# Substitutions in an antibody Fv modelled against an HMA domain-containing protein

The target was an HMA domain-containing protein from Pseudomonadota.

Target sequence: MQLFTVQGMTCGHCVRAVTQAIKHEDPAAEVQVELASKEVKVESTLSAEHIIRLMGEEGYQAQLA

Starting Fv, with heavy (HC) and light (LC) chains each numbered sequentially: VH: QVQLVQSGAEVKKPGSSVKVSCKASGGTLSGYRRSWVRQAPGQGLEWMGWIHLLIGYPNYAQKFQGRVIITADESSNTAYMELNSLKSEDTAVYYCAKLNAIFIGGNPSNFVLVLDIWGQGTMVTVSS VL: DIVLTQTPLSLPVSLGDQASISCRSSQSLVDSNGNNILHWYLQKPGQSPKLLIYKASNRASGVPDRFSGSGSGTDFTLKISRVEAEDLGVYFCSQIDQDFRATFGAGTKLELK

The two are predicted to dock like this:
């Protein structure tokens, strides 16, 4: 389980965009997004750096918490 | 390598609608957002909206809210822009462009957003 | 809403001249990482716009080094050290916000005297 703080997530479609970007690379990934705290929890075989890059490609600045 | 190819020029009467397509070729799924920008003759660039191809959810400029419908067919890498209730003022070249992140210094948390690939444009002429 | 104001709107030149184009933003364009998120596009006659400079001063791939960008915060400049015929067209400054909405300056037409 990896936890990220993410800037720019303000709405439900942001949740879907981030979730789909991660699941496109790892279909078995589990992604939980908490909009109020701007946190994303990911269970995946992808590295933290790779997950941050996927979110950045979607326009969301992420950092490992 | 990624190219955006738009549908051909159209001549329309006032009050009608136009639907312009924008298909990506040679691309990957990394180009999820497609923006629409128009340019009236002799004028500057005017942003109309974007769509996320995978989720199919658009965002519109306030000026076009209620008249523009932006849709996507993710399986064909194609975005569509439909503009309704056309007026002569809607005569313009309509462009689509791909939103892209440019990463700074190899740091995936540090990037800027640009429109890096543009379609060839679609001339829409509205005349009575 | 961010407003980008370009000056001049028309810039007549002779080939070989130095050219300078200004873009002013109604709000600071510095992001949380210190980037100046102001970009320049060139639209040559009959063509679609093409990215020229990103992040105020970085040339896009294939852009000759006679193009340079500078500035920070709200005040930005694009310079061409020696204008060539292929540089003629309209130059736009632009930014994209956190909701992915684009804003463009009105454009500066670089044209022969």

All structures and changes in binding were computational predictions, and none was measured in the laboratory.

## HC S109V

HC Ser109 in CDR-H3 hydrogen-bonded to the backbone of target Ala62 and, through its own backbone, to target Gln61. Replacing it with valine was predicted to impair binding severely, and the starting Fv remained the working design. The variant could not be placed reliably on the target. Valine lacks a hydroxyl, and its branching close to the main chain may also have crowded the site.

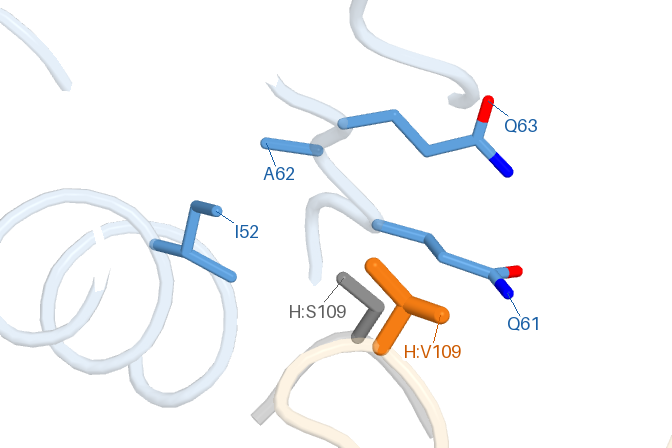
HC S109V near target Ile52, Gln61, Ala62 and Gln63, with the old side chain gray, the new one orange and target residues blue. The close-ups each come from a single predicted structure, whose polar contacts are dashed; the description keeps to bonds found in a majority of the models.

## HC H52K

Lysine replaced HC His52, a CDR-H2 residue that hydrogen-bonded to target Glu58. This was predicted to impair binding greatly and was not kept. No dependable binding geometry emerged. Although lysine complements glutamate in charge, its long, flexible chain probably could not reproduce the fit of the compact ring.

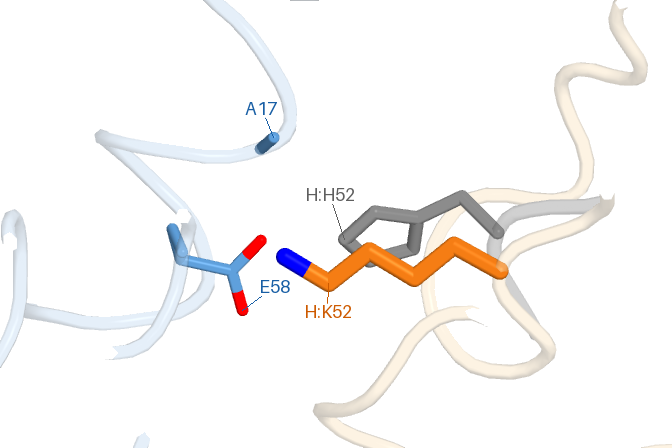
HC H52K superimposed on the earlier design's pose, with target Ala17 and Glu58.

## HC L54E

HC Leu54, which rested against target Gln20 from CDR-H2, became glutamate. The variant was predicted to improve binding and became the working design. Glutamate retained the Gln20 contact, while HC Ser109 lost its backbone hydrogen bond to target Gln61. These contacts did not explain the gain, though a polar side chain may have better suited this polar stretch of helix.

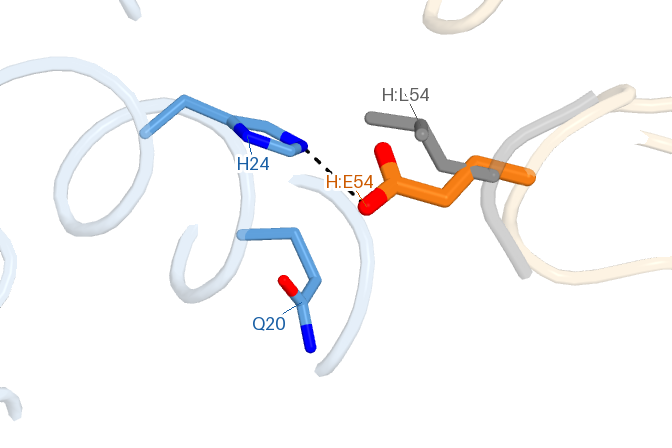
HC L54E beside target Gln20 and His24.

## HC F103M

In CDR-H3, HC Phe103 lay across target Arg53, Gly56 and Glu57. Methionine here was predicted to impair binding sharply and was discarded. The modelled complex was too uncertain to interpret. A flat, rigid ring may cover the helix surface around a glycine better than a flexible hydrophobic chain can.

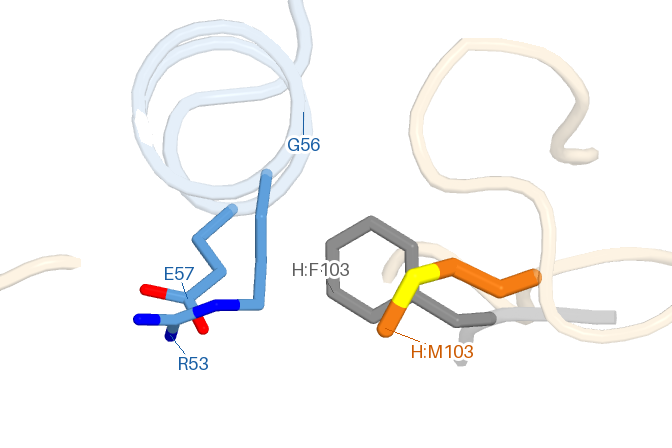
HC F103M with target Arg53, Gly56 and Glu57.

## HC R34I

HC Arg34 in CDR-H1 had no persistent contact with the target. Its replacement by isoleucine was predicted to improve binding and was carried forward with HC L54E. Isoleucine made no lasting contact either, so the benefit was presumably indirect, perhaps through better packing beneath the loop carrying HC Arg33, which bonded to target Glu58 and Tyr60.

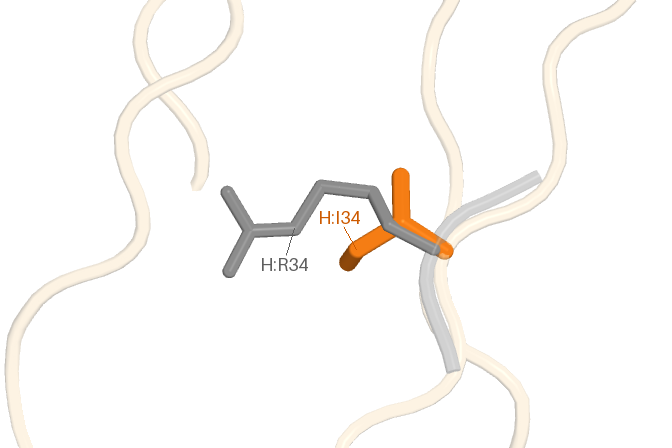
HC R34I, with no target residue near enough to be shown.

## HC A101P + HC P108T

Two CDR-H3 residues changed together: HC Ala101, which grazed target Gly56 and Glu57, and HC Pro108, which sat against target Glu49, Ile52 and Arg53. The pair was predicted to impair binding and was dropped. HC Pro101 pressed against Glu57, but HC Thr108 retained only Arg53, and HC Ser109 lost its bond to target Ala62. Adding one proline and removing another may have reshaped the loop, although their effects were not separated.

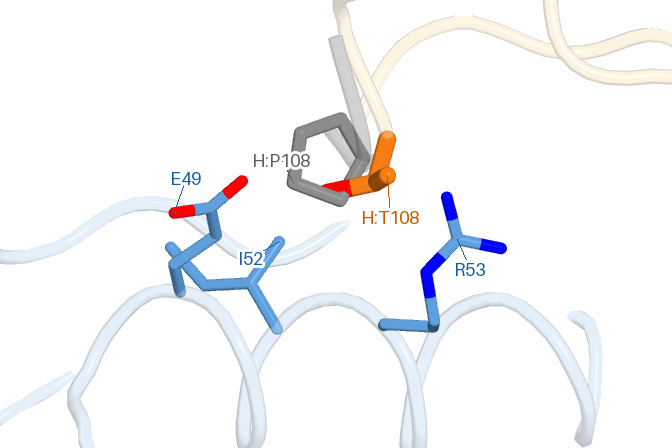
HC P108T with target Glu49, Ile52 and Arg53.

## HC Y57A

HC Tyr57 in CDR-H2 leaned against target His13. Shortening it to alanine was predicted to impair binding substantially, so tyrosine stayed. Alanine still touched His13, but HC Glu54 lost its packing against target His24. A methyl group offers much less surface than an aromatic ring, and the loop probably sat less securely along the helix.

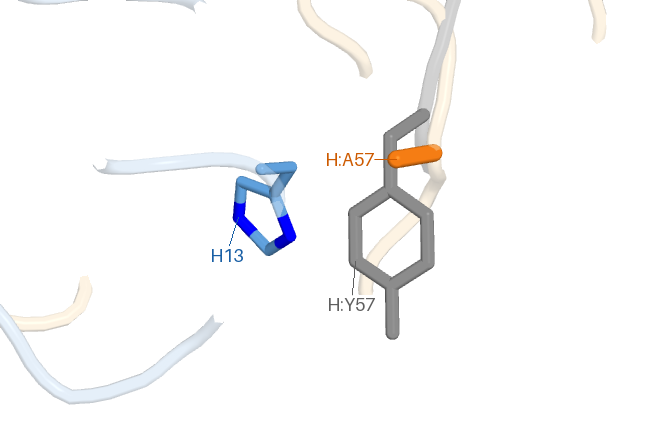
HC Y57A next to target His13.

## HC P108D + HC F111S

Aspartate replaced HC Pro108, which contacted target Glu49, Ile52 and Arg53, and serine replaced HC Phe111, which covered target Gly56, Gly59, Tyr60 and Gln61. Together they were predicted to impair binding severely, and neither was retained. The Fv had no well-defined position on the target. Losing so much nonpolar CDR-H3 surface was a plausible cause, but neither substitution could be blamed individually.

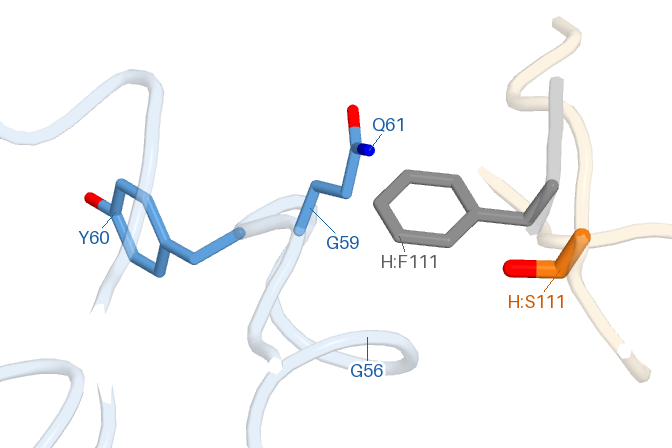
HC F111S overlaid on the earlier design's pose, with target Gly56, Gly59, Tyr60 and Gln61.

## HC E54L + LC F100R

HC Glu54, which by now touched target Gln20 and His24 and hydrogen-bonded to the latter, reverted to leucine. Arginine simultaneously replaced LC Phe100, a CDR-L3 residue lying against target Gly59 and Tyr60. The variant was predicted to impair binding greatly and was set aside. It yielded no trustworthy arrangement of the complex. The reversion undid an earlier gain, and putting a charge in place of an aromatic contact may have added to the cost.

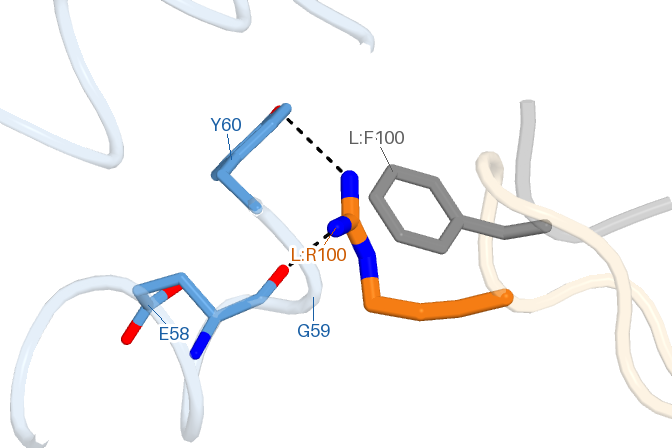
LC F100R with target Glu58, Gly59 and Tyr60.

## HC S30D + HC A101G

HC Ser30 in CDR-H1, which touched target His24, became aspartate, while HC Ala101, in marginal contact with target Gly56 and Glu57, became glycine. This combination was predicted to impair binding strongly and was not adopted. HC Asp30 lay near the similarly negative Glu57, HC Gly101 had no stable contact, and HC Leu113 gained one with target Gly59. Charge repulsion and a more flexible CDR-H3 could both have contributed.

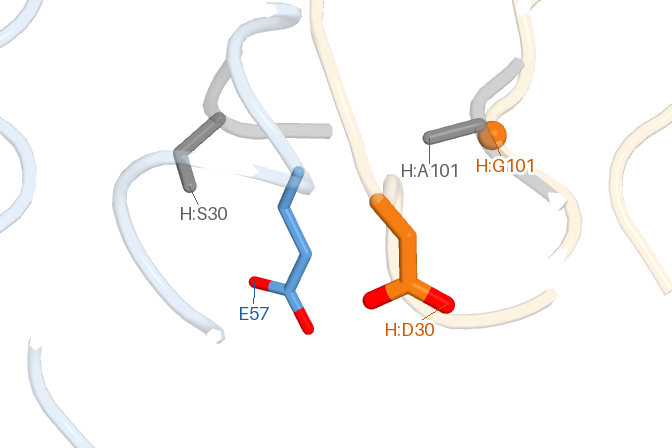
HC S30D + HC A101G near target Glu57, with the earlier binder superimposed on the variant's pose.

## HC S30R + HC Y32P

Arginine replaced HC Ser30, beside target His24, and proline replaced HC Tyr32, which had no consistent target contact. The pair was predicted to improve binding greatly, and both entered the working design. HC Arg30 formed salt bridges with target Glu25 and Glu57, and HC Pro32 brushed target Glu58. HC Leu113 gained contact with target Gly59, while HC Glu54 lost target Gln20.

A positive charge between two acids offered a likely explanation, consistent with the opposite result for the aspartate variant. Proline may also have stiffened CDR-H1, however, and neither substitution was tested alone.

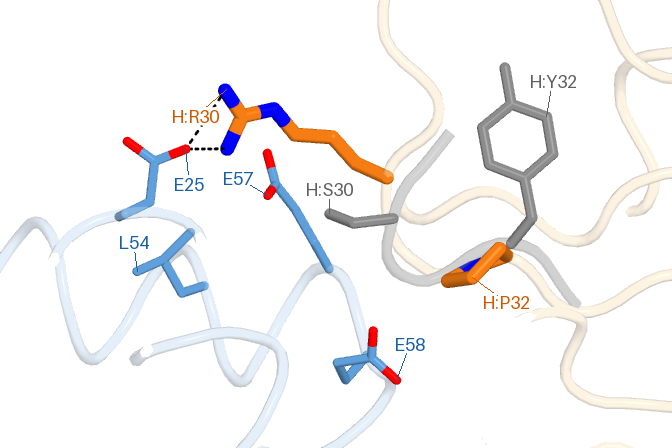
HC S30R + HC Y32P with target Glu25, Leu54, Glu57 and Glu58, the earlier binder overlaid on the variant's pose.

## HC F111Y

Tyrosine added a hydroxyl to HC Phe111, whose ring lay over target Gly56, Gly59, Tyr60 and Gln61. The substitution was predicted to impair binding severely, and phenylalanine was retained. Tyrosine preserved that packing and added hydrogen bonds to the backbone of Gly59, Tyr60 and Gln61, so the contacts did not account for the loss. Possibly the new bonds failed to repay the cost of stripping water from the hydroxyl.

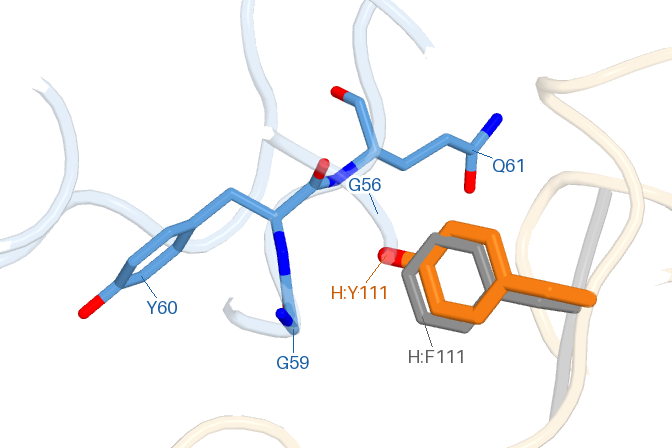
HC F111Y against target Gly56, Gly59, Tyr60 and Gln61.

## LC I37T

LC Ile37 in CDR-L1, which made no sustained target contact, became threonine. Predicted binding was essentially unchanged, and the working design kept isoleucine. Threonine likewise did not engage the target. HC Leu113 lost its contact with target Gly59, suggesting that this contact mattered little.

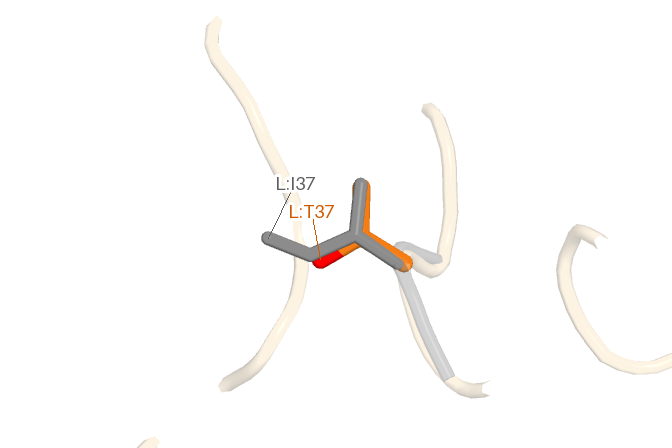
LC I37T, with no target residue close enough to appear.

## LC S32D

LC Ser32 in CDR-L1 hydrogen-bonded to target Gln7 and Gln61. Aspartate in its place was predicted to leave binding about the same and was not carried forward. It lost these bonds and only skimmed Gln7, which implied that they contributed little overall, perhaps because water could replace them.

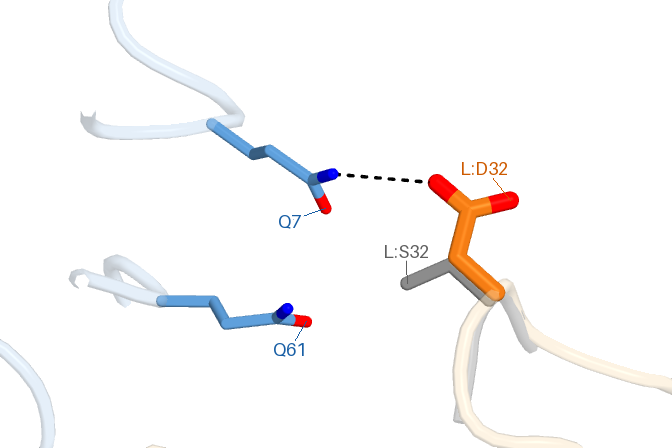
LC S32D with target Gln7 and Gln61.

## HC I55L + HC P108A

HC Ile55 in CDR-H2, nestled against target Arg16, Ala17 and Gln20, became leucine, and HC Pro108, against target Glu49, Ile52 and Arg53, became alanine. The substitutions were predicted to impair binding and were discarded. Leucine kept the same partners, whereas alanine no longer reached Glu49. Reduced packing or rigidity in CDR-H3 may have been responsible, but leucine's different shape could not be excluded.

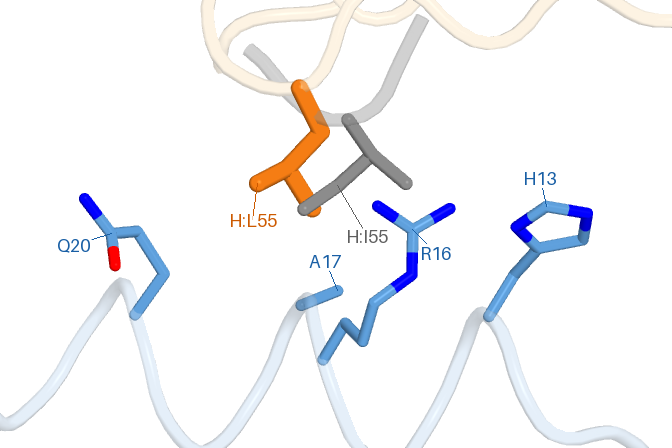
HC I55L with target His13, Arg16, Ala17 and Gln20.

## HC I55D

Aspartate replaced HC Ile55 at its contact with target Arg16, Ala17 and Gln20. It was predicted to impair binding, so isoleucine stayed. Aspartate formed a salt bridge with Arg16 and a hydrogen bond to target His13. HC Arg33 and HC His52 also gained contacts with His13, and HC Glu54 regained Gln20. These additions apparently did not offset the lost nonpolar packing and the cost of partly burying a charge.

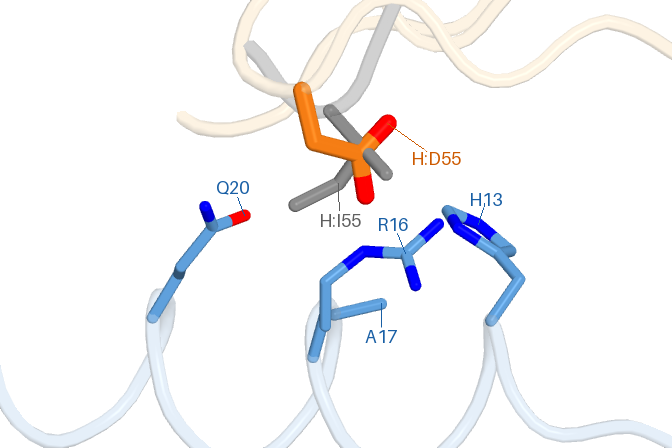
HC I55D beside target His13, Arg16, Ala17 and Gln20.

## HC S109L

HC Ser109, still hydrogen-bonded to the backbone of target Ala62, became leucine. This variant was predicted to impair binding and was not kept. Leucine contacted target Ile52 and Gln63 and made a backbone hydrogen bond to target Gln61, while the HC Gly106 backbone bonded to target Arg53. The Ala62 bond disappeared, as did that between LC Ser32 and Gln61. As with valine, a larger nonpolar group seemed a poor exchange for the small hydroxyl.

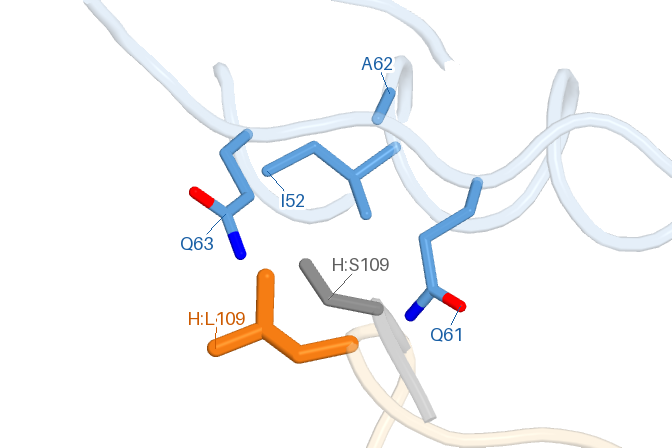
HC S109L with target Ile52, Gln61, Ala62 and Gln63.

## HC S30R + HC Y32P + HC R34I + HC L54E

The best design overall carried these four substitutions, which together were predicted to improve binding greatly over the starting Fv.

Final sequence: VH: QVQLVQSGAEVKKPGSSVKVSCKASGGTLRGPRISWVRQAPGQGLEWMGWIHLEIGYPNYAQKFQGRVIITADESSNTAYMELNSLKSEDTAVYYCAKLNAIFIGGNPSNFVLVLDIWGQGTMVTVSS VL: DIVLTQTPLSLPVSLGDQASISCRSSQSLVDSNGNNILHWYLQKPGQSPKLLIYKASNRASGVPDRFSGSGSGTDFTLKISRVEAEDLGVYFCSQIDQDFRATFGAGTKLELK

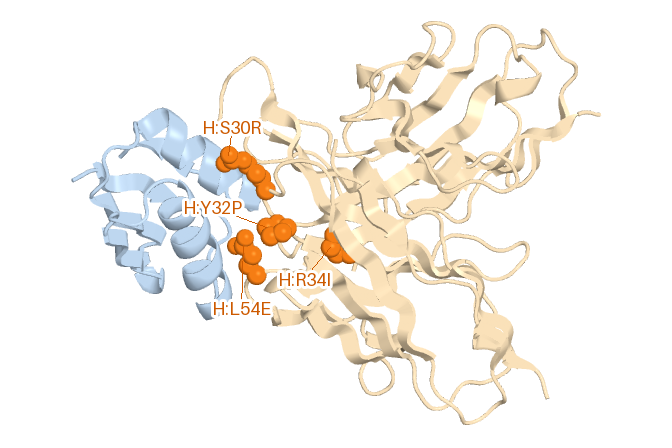
The final complex, with the target pale blue, the Fv pale orange and side chains differing from the start as orange spheres.

The predictions favored aromatic packing on the target surface from Arg53 to Gln61, with phenylalanine at HC 103 and HC 111. LC Phe100 and HC Pro108 also packed in or beside this region, although neither was changed alone. Along the target helix from His13 to His24, the preferred residues were a bulky aromatic at HC 57, a nonpolar isoleucine at HC 55 and a polar glutamate at HC 54.

The target's acidic residues were met by HC Arg30 at Glu25 and Glu57, and by HC His52 and the unvaried HC Arg33 at Glu58. A small hydrogen-bonding serine was favored at HC 109. HC Ile34 appeared to help indirectly, and HC Pro32 may have done so.

The predictions argued against shrinking the aromatic contacts, adding a hydroxyl at HC 111, and placing lysine at HC 52, larger nonpolar residues at HC 109, or aspartate at HC 55 and probably HC 30. Extra polar bonds did not improve predicted binding where a nonpolar side chain already fitted well.